Engineer: The target is a bacterial 4Fe-4S ferredoxin-type domain-containing protein: MVVITDECINCSACVDECENSAIYNAGEEFQLNGTTNAPLSEDYTFIVPELCTDCKSCIDVCAVSAIVEQ

The starting nanobody is: EVQLVESGGGLVQPGGSLRLSCAASGRTENVLSEGWYRQAPGKGRELVAGIDVRRGKTGYADSVKGRFTISRDNAKNTLYLQMNSLRPEDTAVYYCAFNILEYIDGRRRVPKYWGQGTLVTVSS

In silico complex, binder last:
């Protein structure tokens, strides 16, 4: 399982790299199954677990190593 | 509506220092993060240093830790990058960028704004 830790500084580089569009900026609404959902975090970049396929390509793009496996 | 202007680039010898500035103007009320990026010839743009403005947390790429320091002056709305112990591999165009929370078409979005870049050359 891939998670974004509080080491995130909100640079948004990982948002564009996710092939499944599972990563959103702090405070952004997102679409899931045709429904607009409230942001899962107001504080830093977040992953929508239902959209994530655990491909892990986002880990390498994060320059501050805030994205880790659990 | 948001404009970012970098300055402070130039030619410097290895081991030298430079201080980059990024002056911001326009609507900057809800900045989430500010950062310095660089792009060397033939390479992609990479984050060098960033700051989460609301938490005050800074982060650095491993290649610059201990040598570069990011800071900001809230009164001047200016972001800085102090670069020490410069190496030839630090040669790049340096850009600043801000991620700003805005309402666009009634939706919460976080657009990213970029400056025009300033060239830093580290060479004997």
């Amino acid at each position: 399982m891939v998670v974004i830790t509080d080491e995130c500084i909100n640079c948004s580089a990982c948002v564009d790299e996710c092939e499944n569009s599972a990563i959103y900026n702090a405070g952004e609404e997102f679409q899931l199954n045709g429904t607009t959902n409230a942001p899962l975090s107001e504080d830093y970049t977040f992953i929508v677990p239902e959209l994530c396929t655990d491909c892990k390509s986002c880990i390498d793009v994060c320059a501050v190593s805030a994205i880790v496996e659990q | 509506e948001v404009q970012l202007v970098e300055s402070g680039g130039g030619l410097v010898q290895p081991g030298g220092s430079l201080r980059l500035s990024c002056a911001a103007s326009g609507r900057t009320e809800n900045v989430l993060s500010e950062g310095w990026y660089r792009q060397a010839p033939g390479k992609g743009r990479e984050l060098v240093a960033g700051i989460d403005v609301r938490r005050g947390k800074t982060g650095y790429a491993d290649s610059v830790k201990g040598r570069f320091t990011i800071s900001r002056d809230n009164a001047k709305n200016t972001l800085y990058l102090q670069m020490n112990s410069l190496r030839p591999e630090d040669t790049a165009v340096y850009y600043c960028a801000f991620n700003i929370l805005e309402y666009i078409d009634g939706r919460r979005r976080v657009p990213k704004y970029w400056g025009q870049g300033t060239l830093v050359t580290v060479s004997s």

Where does it sit, numbering sequentially along each chain?

Analyst: Mostly on loops. The binder's CDR1, CDR2 and framework meet the target's Asp6 to Cys11 stretch, while CDR3 reaches from there to target Gly27, Glu28 and Glu42. The site is acidic, with accessible backbone. These structures and all the binding effects, however believable, are computed rather than measured.

Engineer: What does Val31Ile + Ile100Pro do?

Analyst: Computed binding stays about level, so the start remains the parent, the design each round builds on. Neither position holds a steady target contact before or after, though binder Lys112 loses its hydrogen bond to target Ser12.

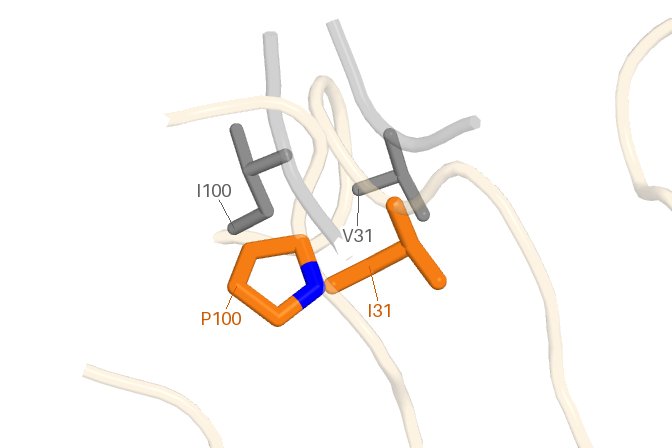
Val31Ile + Ile100Pro, with old side chains gray and new ones orange; target residues, otherwise blue, are too distant to appear. Dashes in these pictures mark polar contacts in a single prediction; a bond that most other predictions lack is treated as absent in the text.

Engineer: And Arg54Lys + Thr58Met?

Analyst: It is predicted to bind much the same, and the parent stays. Position 54 trades a hydrogen bond to the target's Glu42 backbone for a salt bridge with neighboring Asp43, perhaps an even exchange. Either residue at 58 only grazes target Ile9.

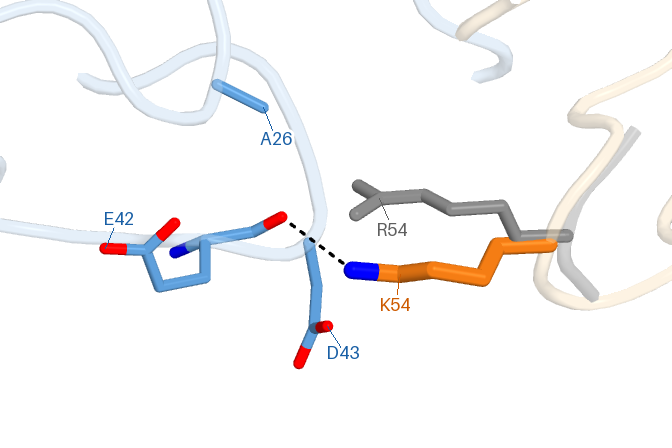
Arg54Lys beside target Ala26, Glu42 and Asp43.

Engineer: What about Arg108Met + Lys112Tyr?

Analyst: Computed binding hardly moves, so neither is kept. Met108 rests against target Glu28, giving up arginine's hydrogen bond to Gly27 and salt bridge with Glu42. Tyr112 preserves the bond to the target's Cys11 backbone but not the one to Ser12.

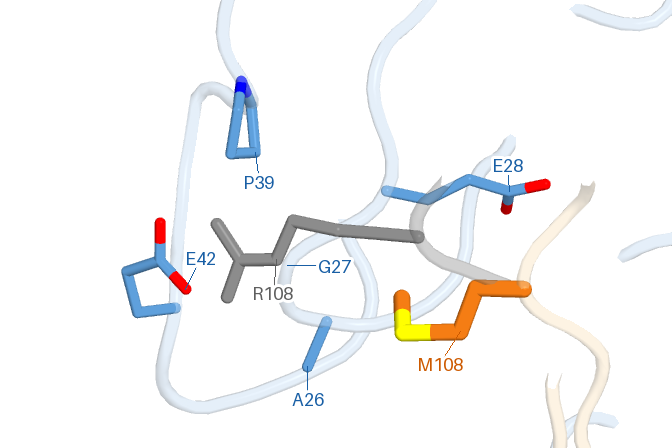
Arg108Met with target Gly27, Glu28 and Glu42.

Engineer: How does Asp52Asn + Arg55Val fare?

Analyst: Computed binding goes up sharply, and this becomes the parent. Asn52 keeps aspartate's contacts with target Ile9 and Asn10 and adds hydrogen bonds to the backbone of Cys8 and Asp43. Val55 gives up bonds to the target's Asp6 and Cys8 backbone to lie against Asp43 and Tyr44. Asparagine's neutral amide can donate hydrogen bonds where aspartate cannot, which probably suits this acidic patch, though the round doesn't separate the changes.

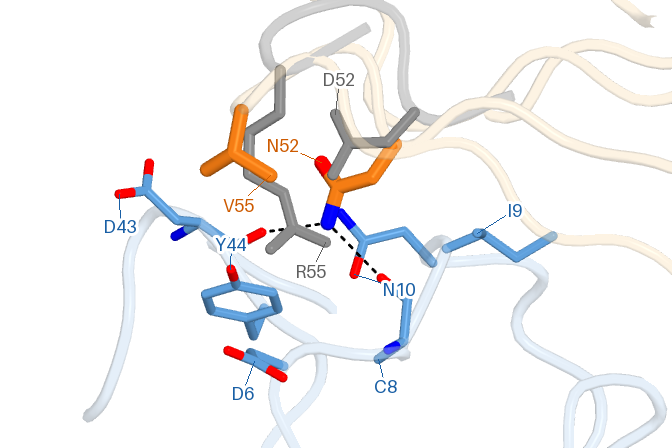
Asp52Asn + Arg55Val among target Asp6, Cys8, Ile9, Asn10, Asp43 and Tyr44.

Engineer: From that parent, Ser33Glu + Arg54Lys?

Analyst: It is predicted to bind far worse. Glu33 touches target Ile9 but lacks serine's bond to its backbone, and Lys54 loses the salt bridge that arginine makes with target Asp43 in this parent. Extra negative charge may also be unwelcome here.

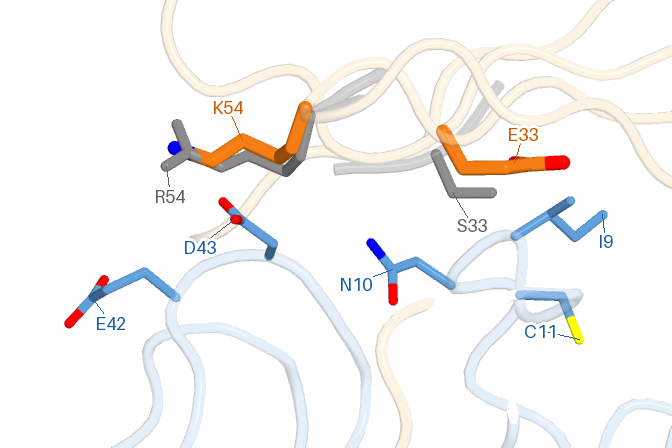
Ser33Glu + Arg54Lys with target Ile9, Asn10, Glu42 and Asp43.

Engineer: What happens with Leu32Met + Gly50Lys?

Analyst: Computed binding goes down steeply, and no reliable placement emerges. In the parent, Leu32 contacts target Asn10 and Ala26, and Gly50 just brushes target Ile9. Lysine might not fit there, but that is a guess.

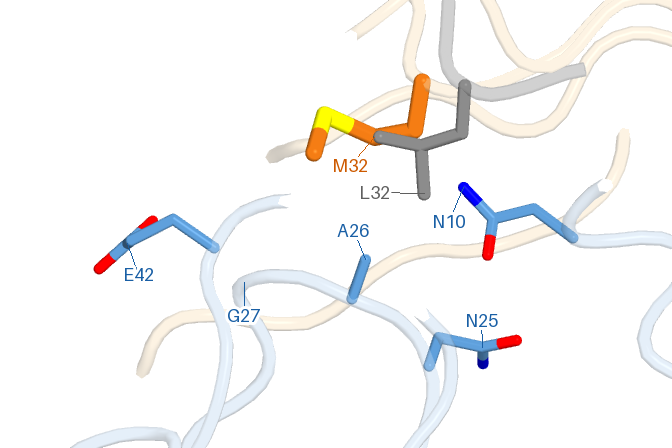
Leu32Met near target Asn10, Ala26 and Gly27.

Engineer: And Asn52Arg + Val110Ile?

Analyst: The prediction is much worse binding. Arg52 touches more of the target than asparagine does, but binder Leu32 and Ser33 lose their bonds to target Asn10 and Ile9, and Ile110 loses valine's contact with target Glu28. The long arginine may displace its neighbors.

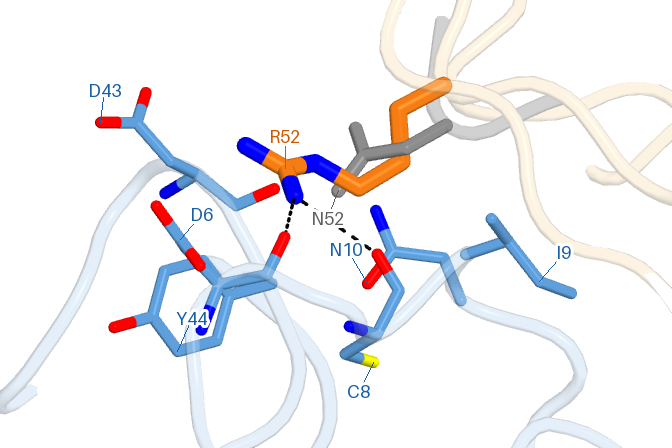
Asn52Arg among target Asp6, Cys8, Asn10, Asp43 and Tyr44.

Engineer: What comes of Gly50Ser + Val55Phe?

Analyst: A large drop in computed binding. Phe55 covers target Asp43 and Tyr44 as valine does, and Ser50 makes only glancing contact. Binder Leu32 and Ser33 again lose their hydrogen bonds, suggesting that added bulk shifts the fit.

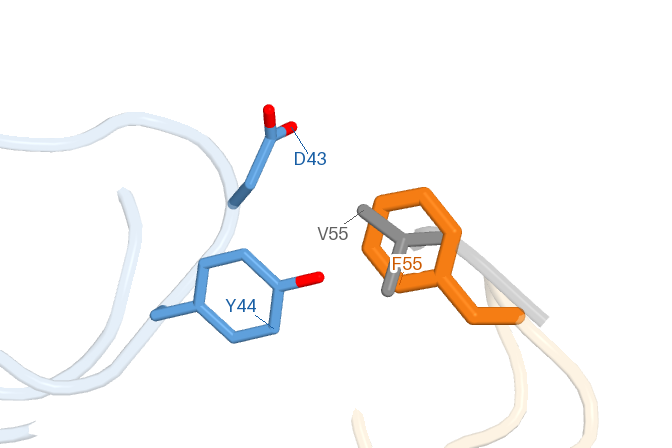
Val55Phe beside target Asp43 and Tyr44.

Engineer: How about Gly50Tyr + Arg54Asn?

Analyst: It is predicted to bind worse. Tyr50 spreads over target Ile9, Asn10 and Cys11, far beyond glycine's reach, but Asn54 loses the salt bridge to target Asp43 while keeping the Glu42 backbone bond. The same CDR1 hydrogen bonds disappear too.

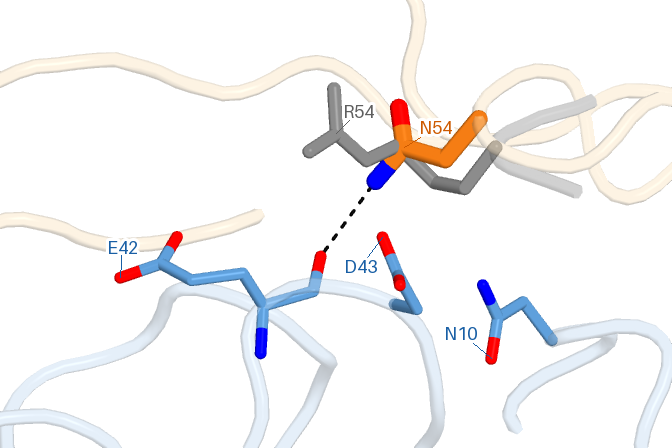
Arg54Asn with target Asn10, Glu42 and Asp43.

Engineer: And Arg54Lys + Gly59Val?

Analyst: Computed binding goes down a long way. Val59 sits against target Ile9 and Val64, which glycine only skims, but Lys54 lacks the salt bridge to target Asp43, and binder Leu32 loses its backbone bond. Lysine is tolerated in the second round, so any cost probably depends on its surroundings.

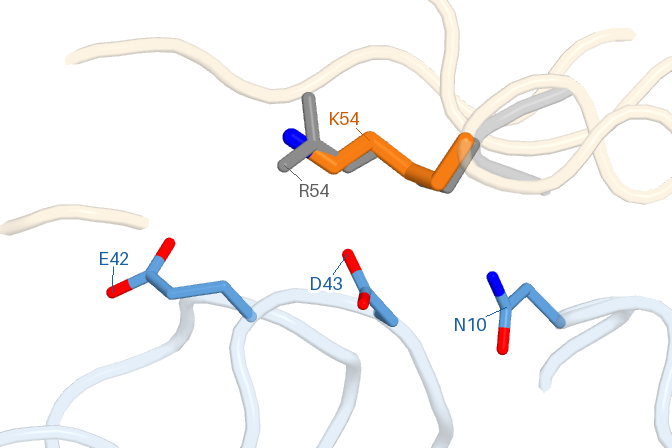
Arg54Lys near target Asn10, Glu42 and Asp43.

Engineer: What does Glu29Asp + Ser33Phe do?

Analyst: It is predicted to bind better, and both changes carry forward. Phe33 exchanges serine's hydrogen bond for packing across target Ile9, Asn10 and Cys11, and binder Asn99 regains a bond to the target's Asn10 backbone. Binder position 29 has no steady contact either way, so the broad ring is the likelier contributor, though it isn't tested alone.

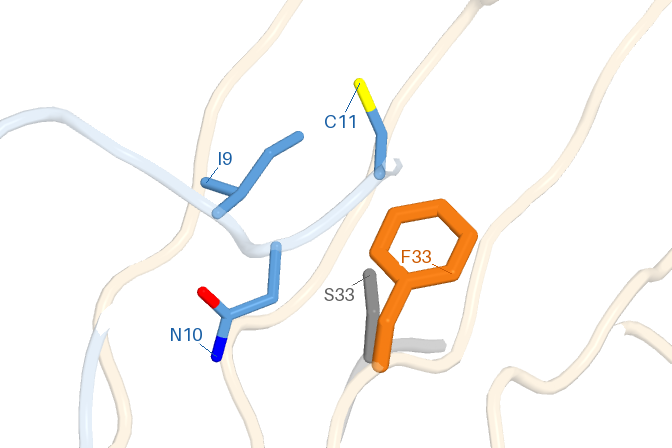
Ser33Phe beside target Ile9, Asn10 and Cys11.

Engineer: From there, Phe33Leu + Gly59Phe?

Analyst: Computed binding falls heavily. Leu33 reaches the same target residues as the ring, and Phe59 adds packing against target Ile9, Ala63 and Val64. The contacts don't explain this loss.

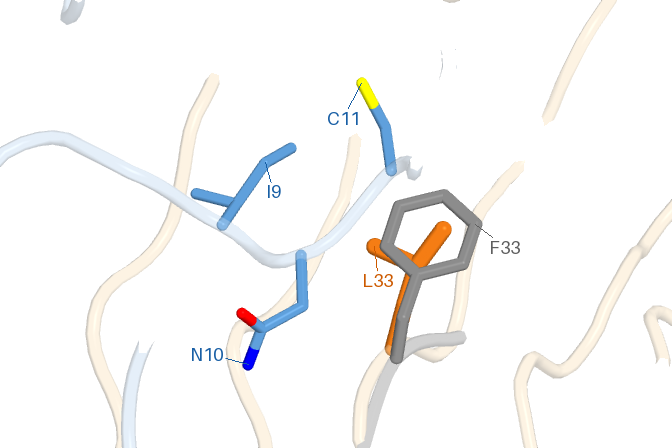
Phe33Leu with target Ile9, Asn10 and Cys11.

Engineer: What about Asn52Trp + Arg108His?

Analyst: That is predicted to bind far worse, with no trustworthy bound arrangement. Tryptophan probably cannot reproduce asparagine's compact bonding to target Cys8, Asn10 and Asp43. The arginine that pairs with target Glu42 is gone as well.

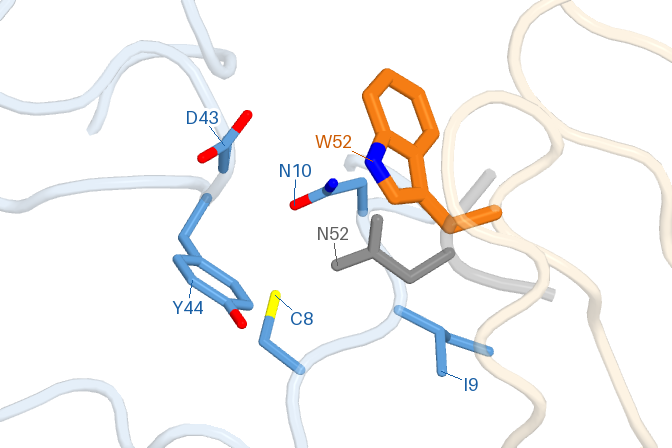
Asn52Trp among target Cys8, Asn10, Asp43 and Tyr44.

Engineer: And Leu32Lys + Phe33Thr?

Analyst: Computed binding goes down sharply. Lys32 gains a salt bridge with target Glu42, and Thr33 bonds to the target's Ile9 and Asn10 backbone. These apparently don't repay losing the ring's packing on target Ile9 and Cys11 and leucine's backbone bond to target Asn10.

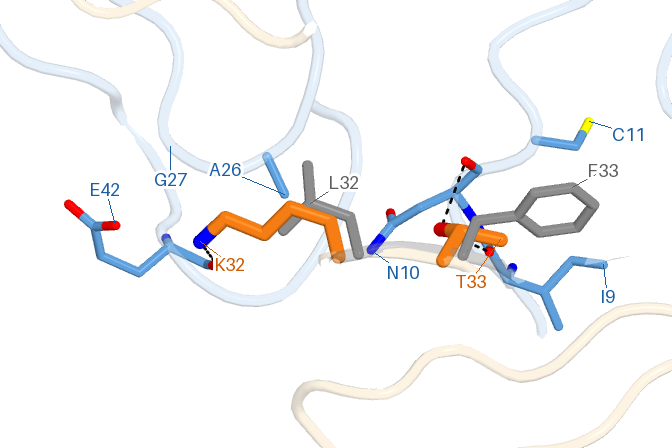
Leu32Lys + Phe33Thr with target Ile9, Asn10, Cys11, Ala26 and Glu42.

Engineer: How does Glu34Met + Asn52Asp fare?

Analyst: Much worse binding is predicted. Position 34 makes no lasting contact in either form. Asp52 loses the bonds to the target's Cys8 and Asp43 backbone, and binder Val55 comes away from target Asp43 and Tyr44. That supports the case for a neutral donor at 52.

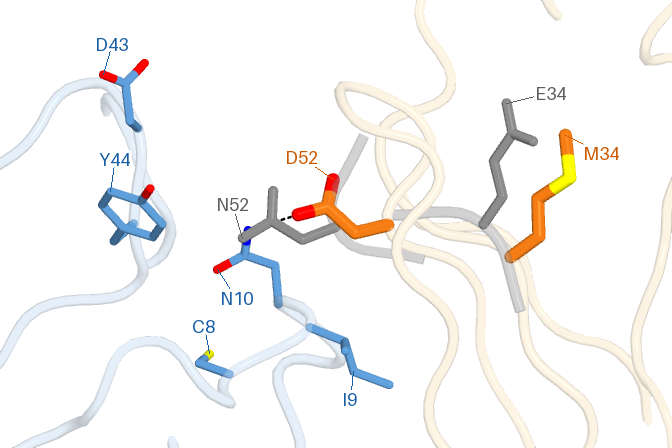
Glu34Met + Asn52Asp with target Cys8, Asn10, Asp43 and Tyr44.

Engineer: What happens with Glu102Leu + Arg108Asn?

Analyst: Computed binding goes up, giving a new parent. Asn108 gives up the salt bridge with target Glu42, keeps the bond to Gly27, and uses its own backbone to bond with target Glu29. Position 102 has no steady contact before or after, though removing its charge may ease repulsion from the acidic target. Either change could be responsible.

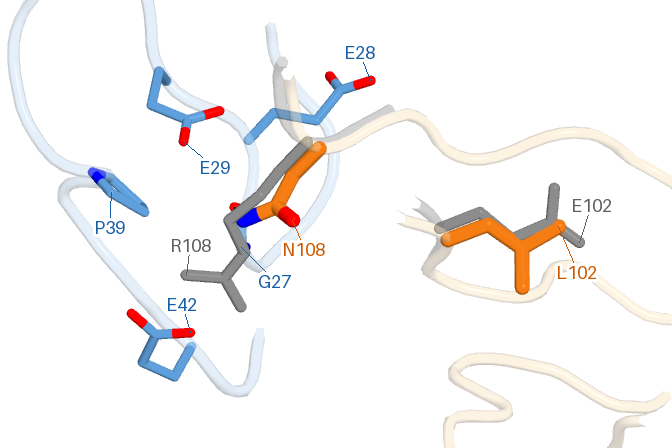
Glu102Leu + Arg108Asn with target Gly27, Glu28, Glu29 and Glu42.

Engineer: On that parent, Gly50Ser + Asn108Ile?

Analyst: It is predicted to bind far worse, and its placement is uncertain. Isoleucine lacks the amide of Asn108, which bonds to the target's Gly27 loop, but Gly50Ser also figures in an earlier large loss, so the cause stays open.

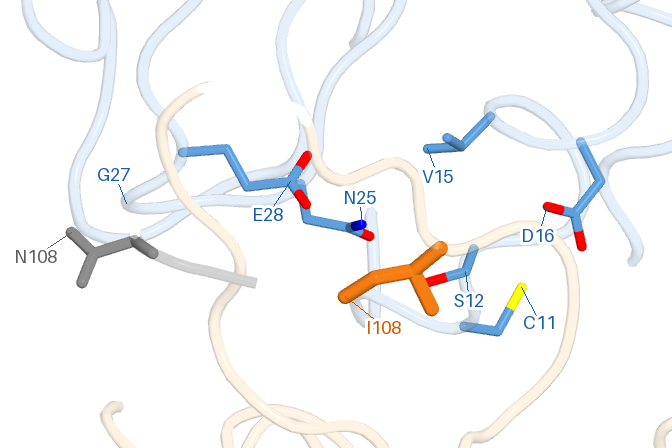
Asn108Ile, overlaid on the parent's pose, with target Asn25, Gly27 and Glu28.

Engineer: And Phe33Ile + Arg107Ala?

Analyst: Computed binding drops steeply, with no dependable structure to inspect. Arg107 only skirts target Glu29 and Gln31 in the parent, so losing the ring seems the likelier cause, although the positive charge could matter at a distance.

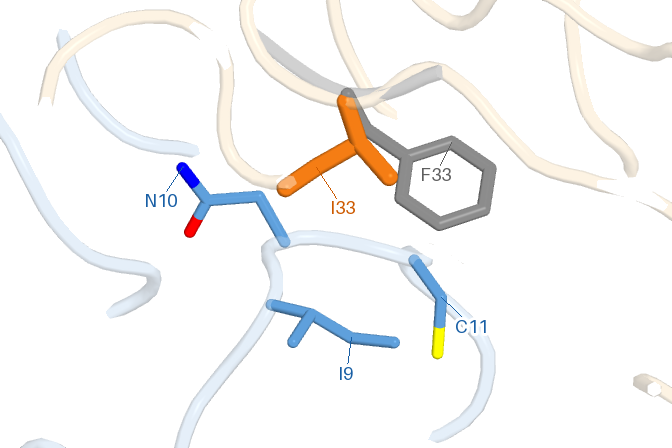
Phe33Ile, overlaid on the parent's pose, beside target Ile9, Asn10 and Cys11.

Engineer: What about Phe33Leu + Asn52Asp?

Analyst: Computed binding goes down greatly. Leu33 keeps the ring's partners, but Asp52 retains only its bond to target Asn10. Binder Val55 again leaves target Asp43 and Tyr44, so its packing appears to depend on Asn52.

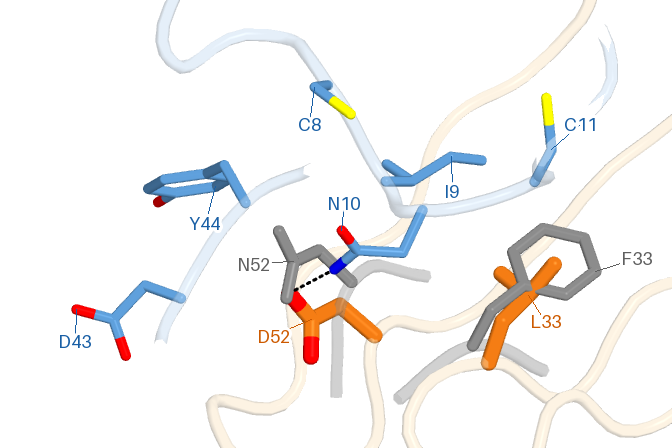
Phe33Leu + Asn52Asp among target Cys8, Ile9, Asn10, Cys11, Asp43 and Tyr44.

Engineer: Which design is best overall?

Analyst: The one carrying Glu29Asp + Ser33Phe + Asp52Asn + Arg55Val + Glu102Leu + Arg108Asn. It has a confidently modelled interface and is predicted to bind far better than the start: EVQLVESGGGLVQPGGSLRLSCAASGRTDNVLFEGWYRQAPGKGRELVAGINVRVGKTGYADSVKGRFTISRDNAKNTLYLQMNSLRPEDTAVYYCAFNILLYIDGRNRVPKYWGQGTLVTVSS

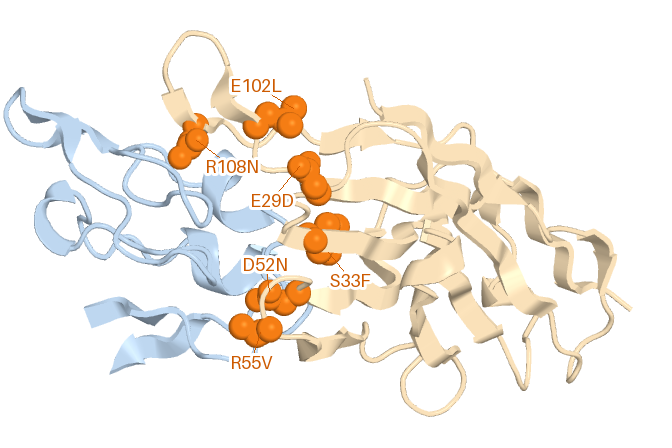
The final complex, with the target pale blue, the binder pale orange and side chains that differ from the start as orange spheres.

Engineer: So what does this target want from a binder?

Analyst: The predictions favor hydrogen bonds to its loop backbones, surrounded by close packing. In CDR2, that means a compact neutral amide at 52 linking target Cys8, Asn10 and Asp43, arginine at 54 pairing with target Asp43, and a small hydrophobic residue at 55 against target Tyr44. In CDR1, they favor an aromatic ring at 33 over target Ile9 to Cys11, with the backbone of binder Leu32 bonded to target Asn10. In CDR3, polar Asn99 and Lys112 hold the backbone around target Cys11, while Leu101, Asn108 and Val110 engage the target's Asn25 to Glu29 loop.

They disfavor acidic or bulky residues at 52, replacing the ring at 33, and replacing the glycines at 50 and 59, though all of that evidence comes from paired changes. Extra contacts or positive charge alone don't ensure better predicted binding, especially when existing backbone hydrogen bonds are lost in exchange.